# Designing a minibinder for ComK

How can a small helical protein grip a surface of β-strands and loops where aromatic rings, polar groups and charges of both signs lie side by side? Burying nonpolar surface helps, but any polar group that loses its water needs a new partner. The target here is the competence protein ComK from Robertmurraya, and the binder has 93 residues.

Target sequence: MVLLECYIINSNTLYIYGVYDRNGKQCTIVKELEKTFFVDDSPLHILENSIKCIGYDLKGAMSSAKWILGGEIHMPPVMINPLQGICLFSDKSAKNDDTIWFNPVHIVRTLSYKKKTYIEFTNGTTFIIHCSILAFNTKLQNAMQLRNITTEMGKNPRSMLMILDPNKRKPGSNPKKRKK

Starting binder: MDEIEKELEKLADKLLKDKDYFRGMGEKQLKRFVEFRVNEPIESEREEIMKKIAKGKGKEEVWKKFDKLDEKADKSVEKILKKLKKIKKKKKK

The two are predicted to dock like this:
Amino acid sequence: MVLLECYIINSNTLYIYGVYDRNGKQCTIVKELEKTFFVDDSPLHILENSIKCIGYDLKGAMSSAKWILGGEIHMPPVMINPLQGICLFSDKSAKNDDTIWFNPVHIVRTLSYKKKTYIEFTNGTTFIIHCSILAFNTKLQNAMQLRNITTEMGKNPRSMLMILDPNKRKPGSNPKKRKK
Amino acid sequence: MDEIEKELEKLADKLLKDKDYFRGMGEKQLKRFVEFRVNEPIESEREEIMKKIAKGKGKEEVWKKFDKLDEKADKSVEKILKKLKKIKKKKKK
């Protein structure tokens, strides 16, 4: 395991999560495609620094995600680097000290069995989380959607108008008439 | 399977030698870290089984192998955590 004092989230990053060192300081385990790092910095601080390196902040990233995805998304994904298409999502609230942040582009499949969710990554590694596969896959799908929308906006800015106008997304797209 | 059991035993010995590393970890984080380490020698075989299940080849024998592998992992995690928790309690004094 490689020791680092700082880390910037990048395209090789699979997931990160917090641990405490022998003195009680929150540090981070970072899994990349070919390496694992122990980072002497917290997961949230790594997220903040990674976002600041491209000129905005975590609060802005979360607000942008909610706006792009249509409002009331619980625990929205976070675009770390919209230009490189780096987006992370979490398995639970960022307030928890055991929250894991995942890069969805490296997740190949998920499997639910005996109250565990098994995650397979593109490099053949697997990981286990103890949360609902439905909740996890919803967050994964939201992260991929945010990443795809952000990438499309970089190629064709007019695509943003179609994404933000729900009447143009689907013919007859009022899913329930109960609003009226 | 014998190779996985050997790897898990080596891992247990390594983690017990590094016991000071775990002094600051809460129970949830310690479990997550031990699960992470136990997962390393198992992940290739688990991936193969998950691929078979995804292709609709999840017959009883395939799920039985998945269960057996998962039980080995859980047993190893519990064994390591039990030993590490004893060490943490002794260090409180």

All structures and binding outcomes here are computed predictions, with nothing measured experimentally. Each variant is compared with the parent sequence, the best design so far. Mutations are always in the binder, and target residues are labelled as such.

## 1. K28F

What does K28F, early in helix 2, do to binding?

Prediction: Binding is weaker, so K28 stays. The lysine rests against target D98, whereas the variant cannot be placed reliably. An aromatic ring probably suits this acidic neighbour less than a flexible, positive side chain.

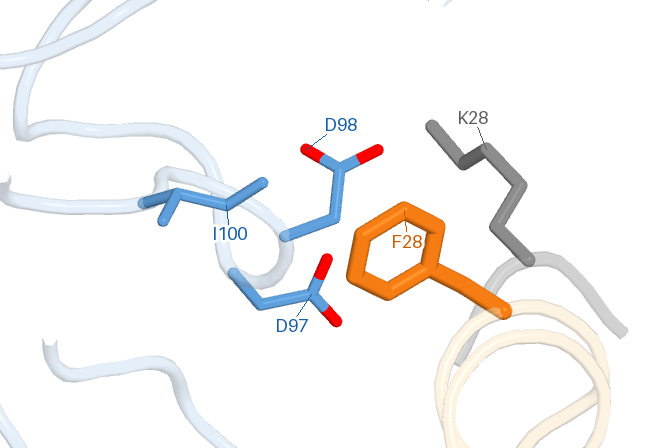
K28F near target D97, D98 and I100, with the old side chain gray, the new one orange and target residues blue. Dashes in these pictures mark polar contacts in a single prediction; the description keeps to bonds found in a majority of the models.

## 2. N39Q

How does lengthening an amide in helix 2, N39Q, fare?

Prediction: The variant binds more weakly and is dropped. N39 hydrogen-bonds to the backbone of target T126. Glutamine yields no dependable structure, but its extra methylene may spoil the fit against that strand.

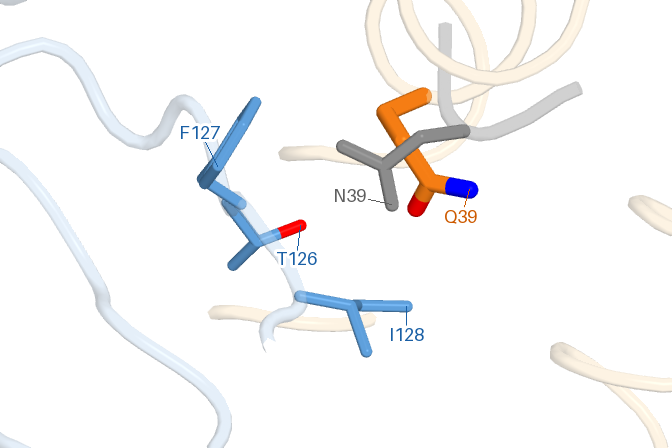
N39Q beside target T126, F127 and I128.

## 3. F33P, N39K, D74L

What follows from F33P and N39K in helix 2, with D74L in helix 3?

Prediction: Binding is far weaker, and none is kept. In the parent sequence, F33 only grazes ComK, N39 bonds to target T126, and D74 forms a salt bridge with target K116. The new arrangement is uncertain. Proline may distort the helix and leucine cannot pair with a charge, but the effects are inseparable.

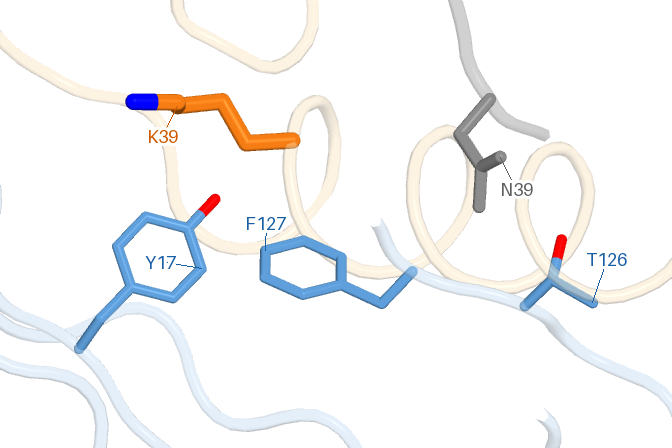
N39K near target Y17, T126 and F127, with the variant laid onto the parent's pose.

## 4. Q29H

Does Q29H, near the start of helix 2, change binding?

Prediction: It is about the same, and Q29 stays. Glutamine hydrogen-bonds to the backbone of target Y20 and D97. Histidine bonds to the backbone of target G18 instead and still lies against target V19 and Y20, apparently an even trade.

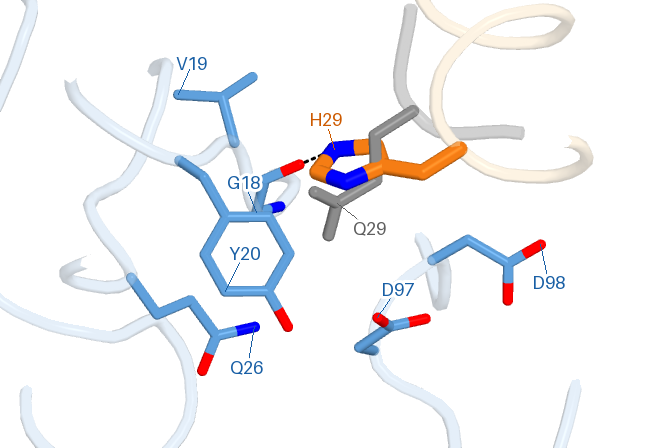
Q29H among target G18, V19, Y20 and D97.

## 5. N39D

What happens when N39D exchanges an amide for an acid?

Prediction: Binding weakens, so N39 remains. No trustworthy pose emerges. Aspartate matches asparagine's size, but its charged side chain cannot donate a hydrogen bond to the backbone of target T126. Alongside N39Q, this suggests that both length and chemistry matter.

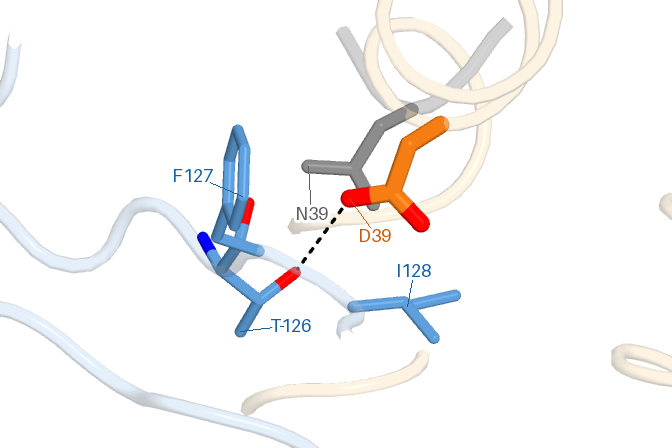
N39D beside target T126, F127 and I128.

## 6. M25R, E35S, E47Q

How does the loop mutation M25R fare with E35S and E47Q in helix 2?

Prediction: Weaker binding rules out the set. Beforehand, M25 touches target V19, E35 hydrogen-bonds to target H130, and E47 sits near the like-charged target E120. Disturbing the first two contacts may outweigh any relief of repulsion, though the variant's placement is unresolved.

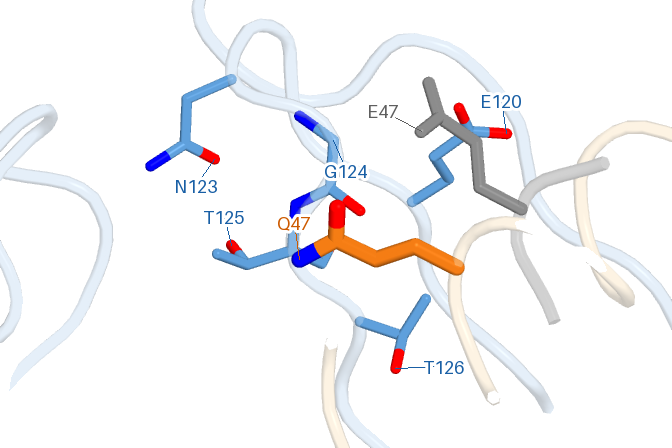
E47Q near target E120, G124 and T126.

## 7. E43N

What does E43N, a shorter, neutral side chain in helix 2, do?

Prediction: Binding is essentially unchanged, and E43 stays. Both residues lie against target T125 and T126. Asparagine adds a hydrogen bond to the latter's backbone, but binder N39 and R46 lose their bonds to that residue, perhaps cancelling the gain.

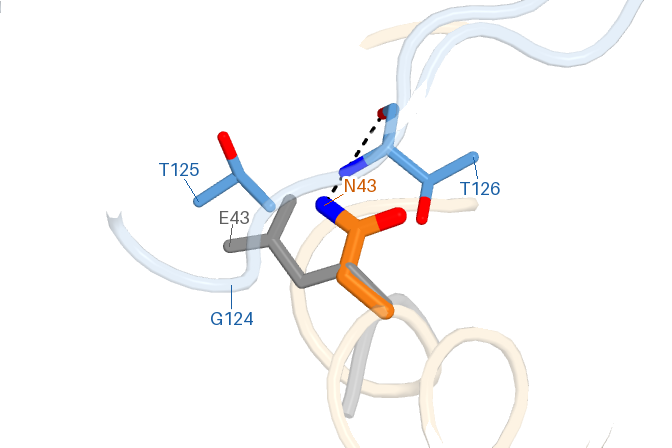
E43N beside target G124, T125 and T126.

## 8. G24T, D70G

What results from G24T in the loop and D70G in helix 3?

Prediction: The pair weakens binding and is discarded. Binder G24 only brushes ComK, while D70 pairs with target K116 and hydrogen-bonds to target Y118. The variant has no reliable pose. Glycine removes that side chain and may loosen the helix, though threonine could also strain the loop.

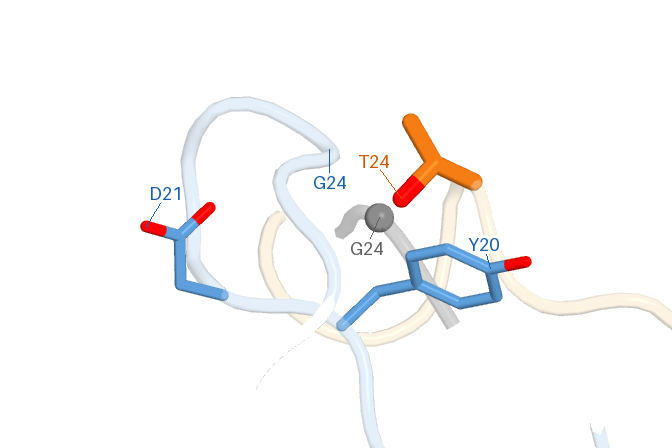
Binder G24T near target Y20, D21 and G24.

## 9. Q29P, E47R

How does binding respond to Q29P and E47R, both in helix 2?

Prediction: It is stronger, and both enter the parent sequence. P29 gives up glutamine's hydrogen bonds but rests against target Y20 and D97; proline is often tolerated near a helix's start. R47 replaces a negative charge beside target E120 with a positive one and hydrogen-bonds to the backbone of target G124. Relieved repulsion is plausible, but neither mutation is tested alone.

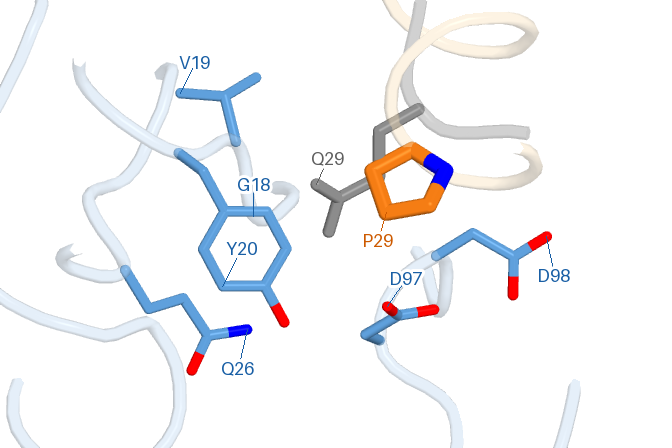
Q29P among target V19, Y20, D97 and D98.

## 10. E43S

What does a small hydroxyl side chain, E43S, do in helix 2?

Prediction: Binding strengthens, and S43 is carried forward. Glutamate bonds to target T126 through its own backbone. Serine keeps the packing against target T125 and T126 and hydrogen-bonds to both the backbone and side chain of the latter. This close pairing may outweigh the loss of binder E35's bond to target H130.

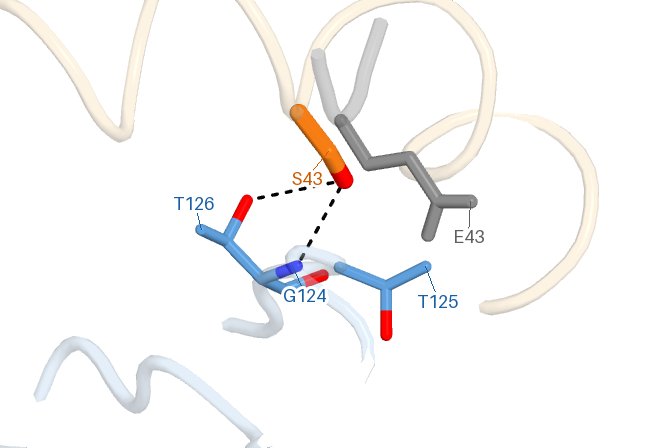
E43S beside target G124, T125 and T126.

## 11. G26L, S43H, R46Y

What comes of G26L in the loop, with S43H and R46Y in helix 2?

Prediction: Binding is weaker, and the parent sequence stands. L26 settles against target Y20, and H43 bonds to the backbone of target G124. However, H43 and Y46 lose their predecessors' hydrogen bonds to target T126 while keeping the packing. Those losses may explain the result, even though binder N39 gains bonds to that threonine.

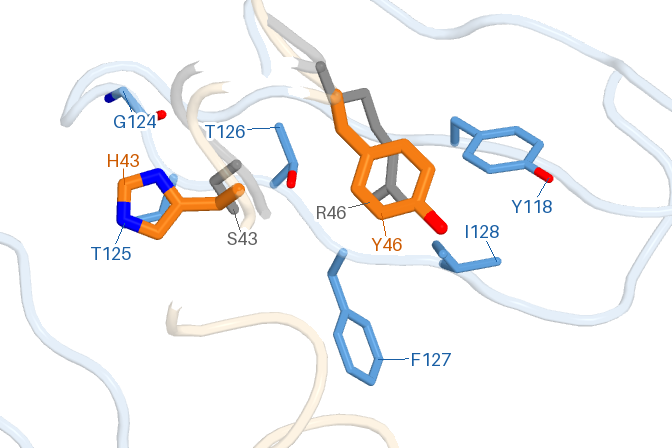
R46Y and S43H near target Y118, G124, T126 and I128.

## 12. D70N

How does removing a charge from helix 3 with D70N affect binding?

Prediction: The variant binds more strongly and becomes the parent sequence. D70, by now without its salt bridge, touches and hydrogen-bonds to target Y118. N70 bonds to target Y113 instead, lying against that ring and target I128. A neutral amide may be easier to bury there.

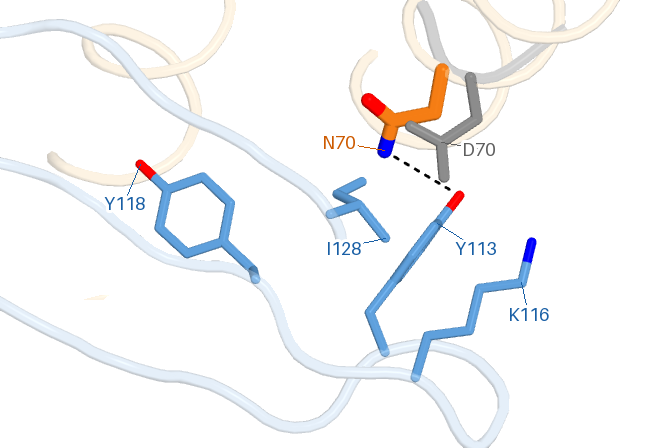
D70N among target Y113, K116, Y118 and I128.

## 13. D20Q, Y21K, R32N

What do D20Q and Y21K in helix 1 do together with R32N in helix 2?

Prediction: Stronger binding carries all three forward. Position 20 stays peripheral, and K21 loses tyrosine's contact with target F38. N32 preserves the packing against target Y17 and I100 and the bond to target D98's backbone. It gives up salt bridges with target D91 and D98 but removes a positive charge near target K92. That may help, though no single mutation can take the credit.

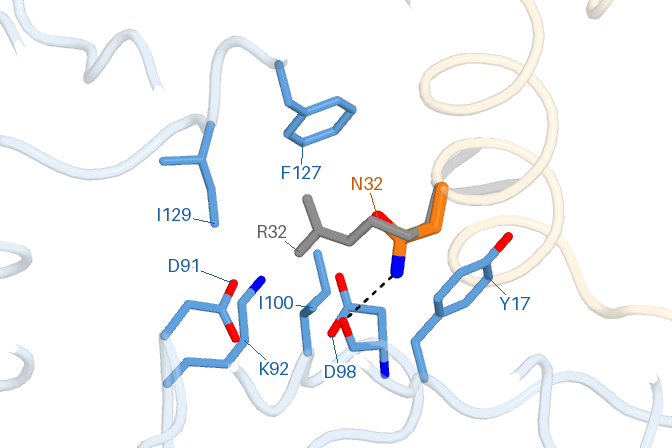
R32N among target Y17, D91, K92, D98 and I100.

## 14. G26K, F36D

What is the effect of G26K in the loop and F36D in helix 2?

Prediction: Binding hardly changes, and neither is kept. K26 reaches target Y20, which glycine only skims. F36 nestles among target Y15, Y17, I100 and F127. Aspartate loses the isoleucine contact but hydrogen-bonds to both tyrosines and forms a salt bridge with target K31, so polar contacts may compensate for the missing ring.

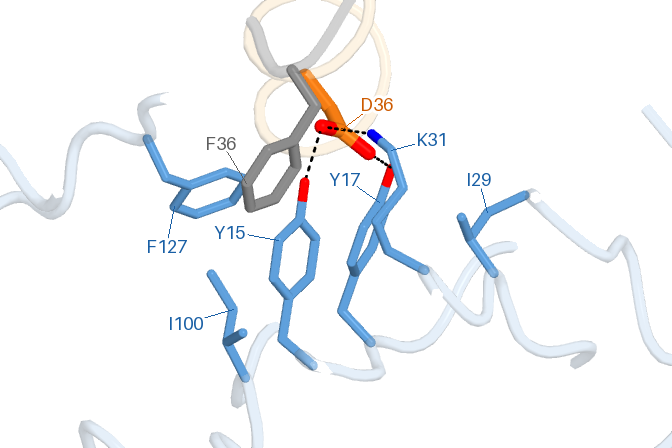
F36D among target Y15, Y17, K31, I100 and F127.

## 15. V34I

Does the extra carbon of V34I in helix 2 matter?

Prediction: Binding stays level, and V34 remains. Neither side chain makes steady contact with ComK, which probably explains the indifference.

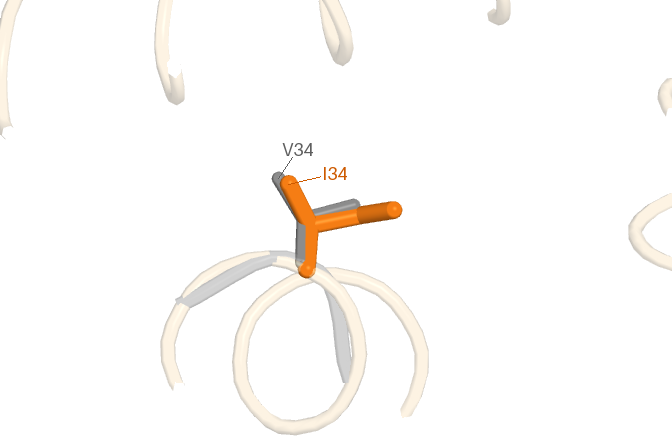
V34I, with no target residue close enough to be drawn.

## The final design

The best design carries D20Q, Y21K, Q29P, R32N, E43S, E47R and D70N. Its predicted binding is far stronger than the starting binder's, and its interface is modelled with confidence.

Final binder: MDEIEKELEKLADKLLKDKQKFRGMGEKPLKNFVEFRVNEPISSERREIMKKIAKGKGKEEVWKKFDKLNEKADKSVEKILKKLKKIKKKKKK

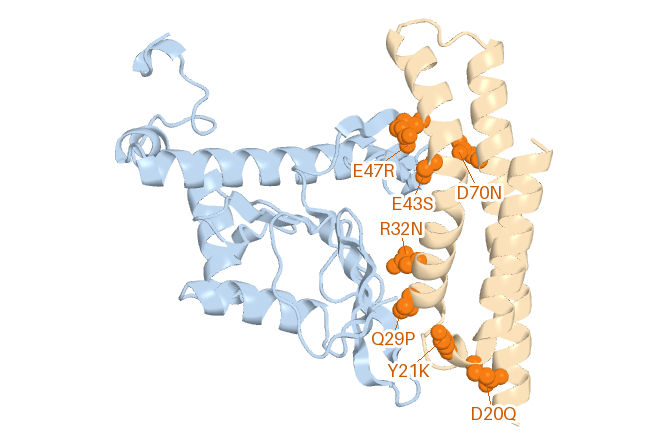
The final complex, with ComK pale blue, the binder pale orange and side chains that differ from the start as orange spheres.

## What ComK wants from a binder

Along target G124 to I128, the predictions favor well-fitted hydrogen-bonding side chains: a small serine at binder position 43 and arginines at 46 and 47, the last beside acidic target E120. They also favor asparagine at 39 and 70. Binder P29 and N32 suit the patch around target Y17, Y20 and D98, although they, like R47, are supported only in combination.

Modelled nonpolar packing comes from binder M25, F33 and F36 at one end, and M50, W63 and F66 around target L111, Y113 and Y118 at the other. Position 36 may also accept aspartate. Binder K28, E40 and D67 meet opposite charges at target D98, K31 and K114, respectively.

The predictions disfavor phenylalanine at 28 and a longer or charged residue at 39. Combined mutations also suggest avoiding proline at 33, rings at 43 and 46, and glycine at 70.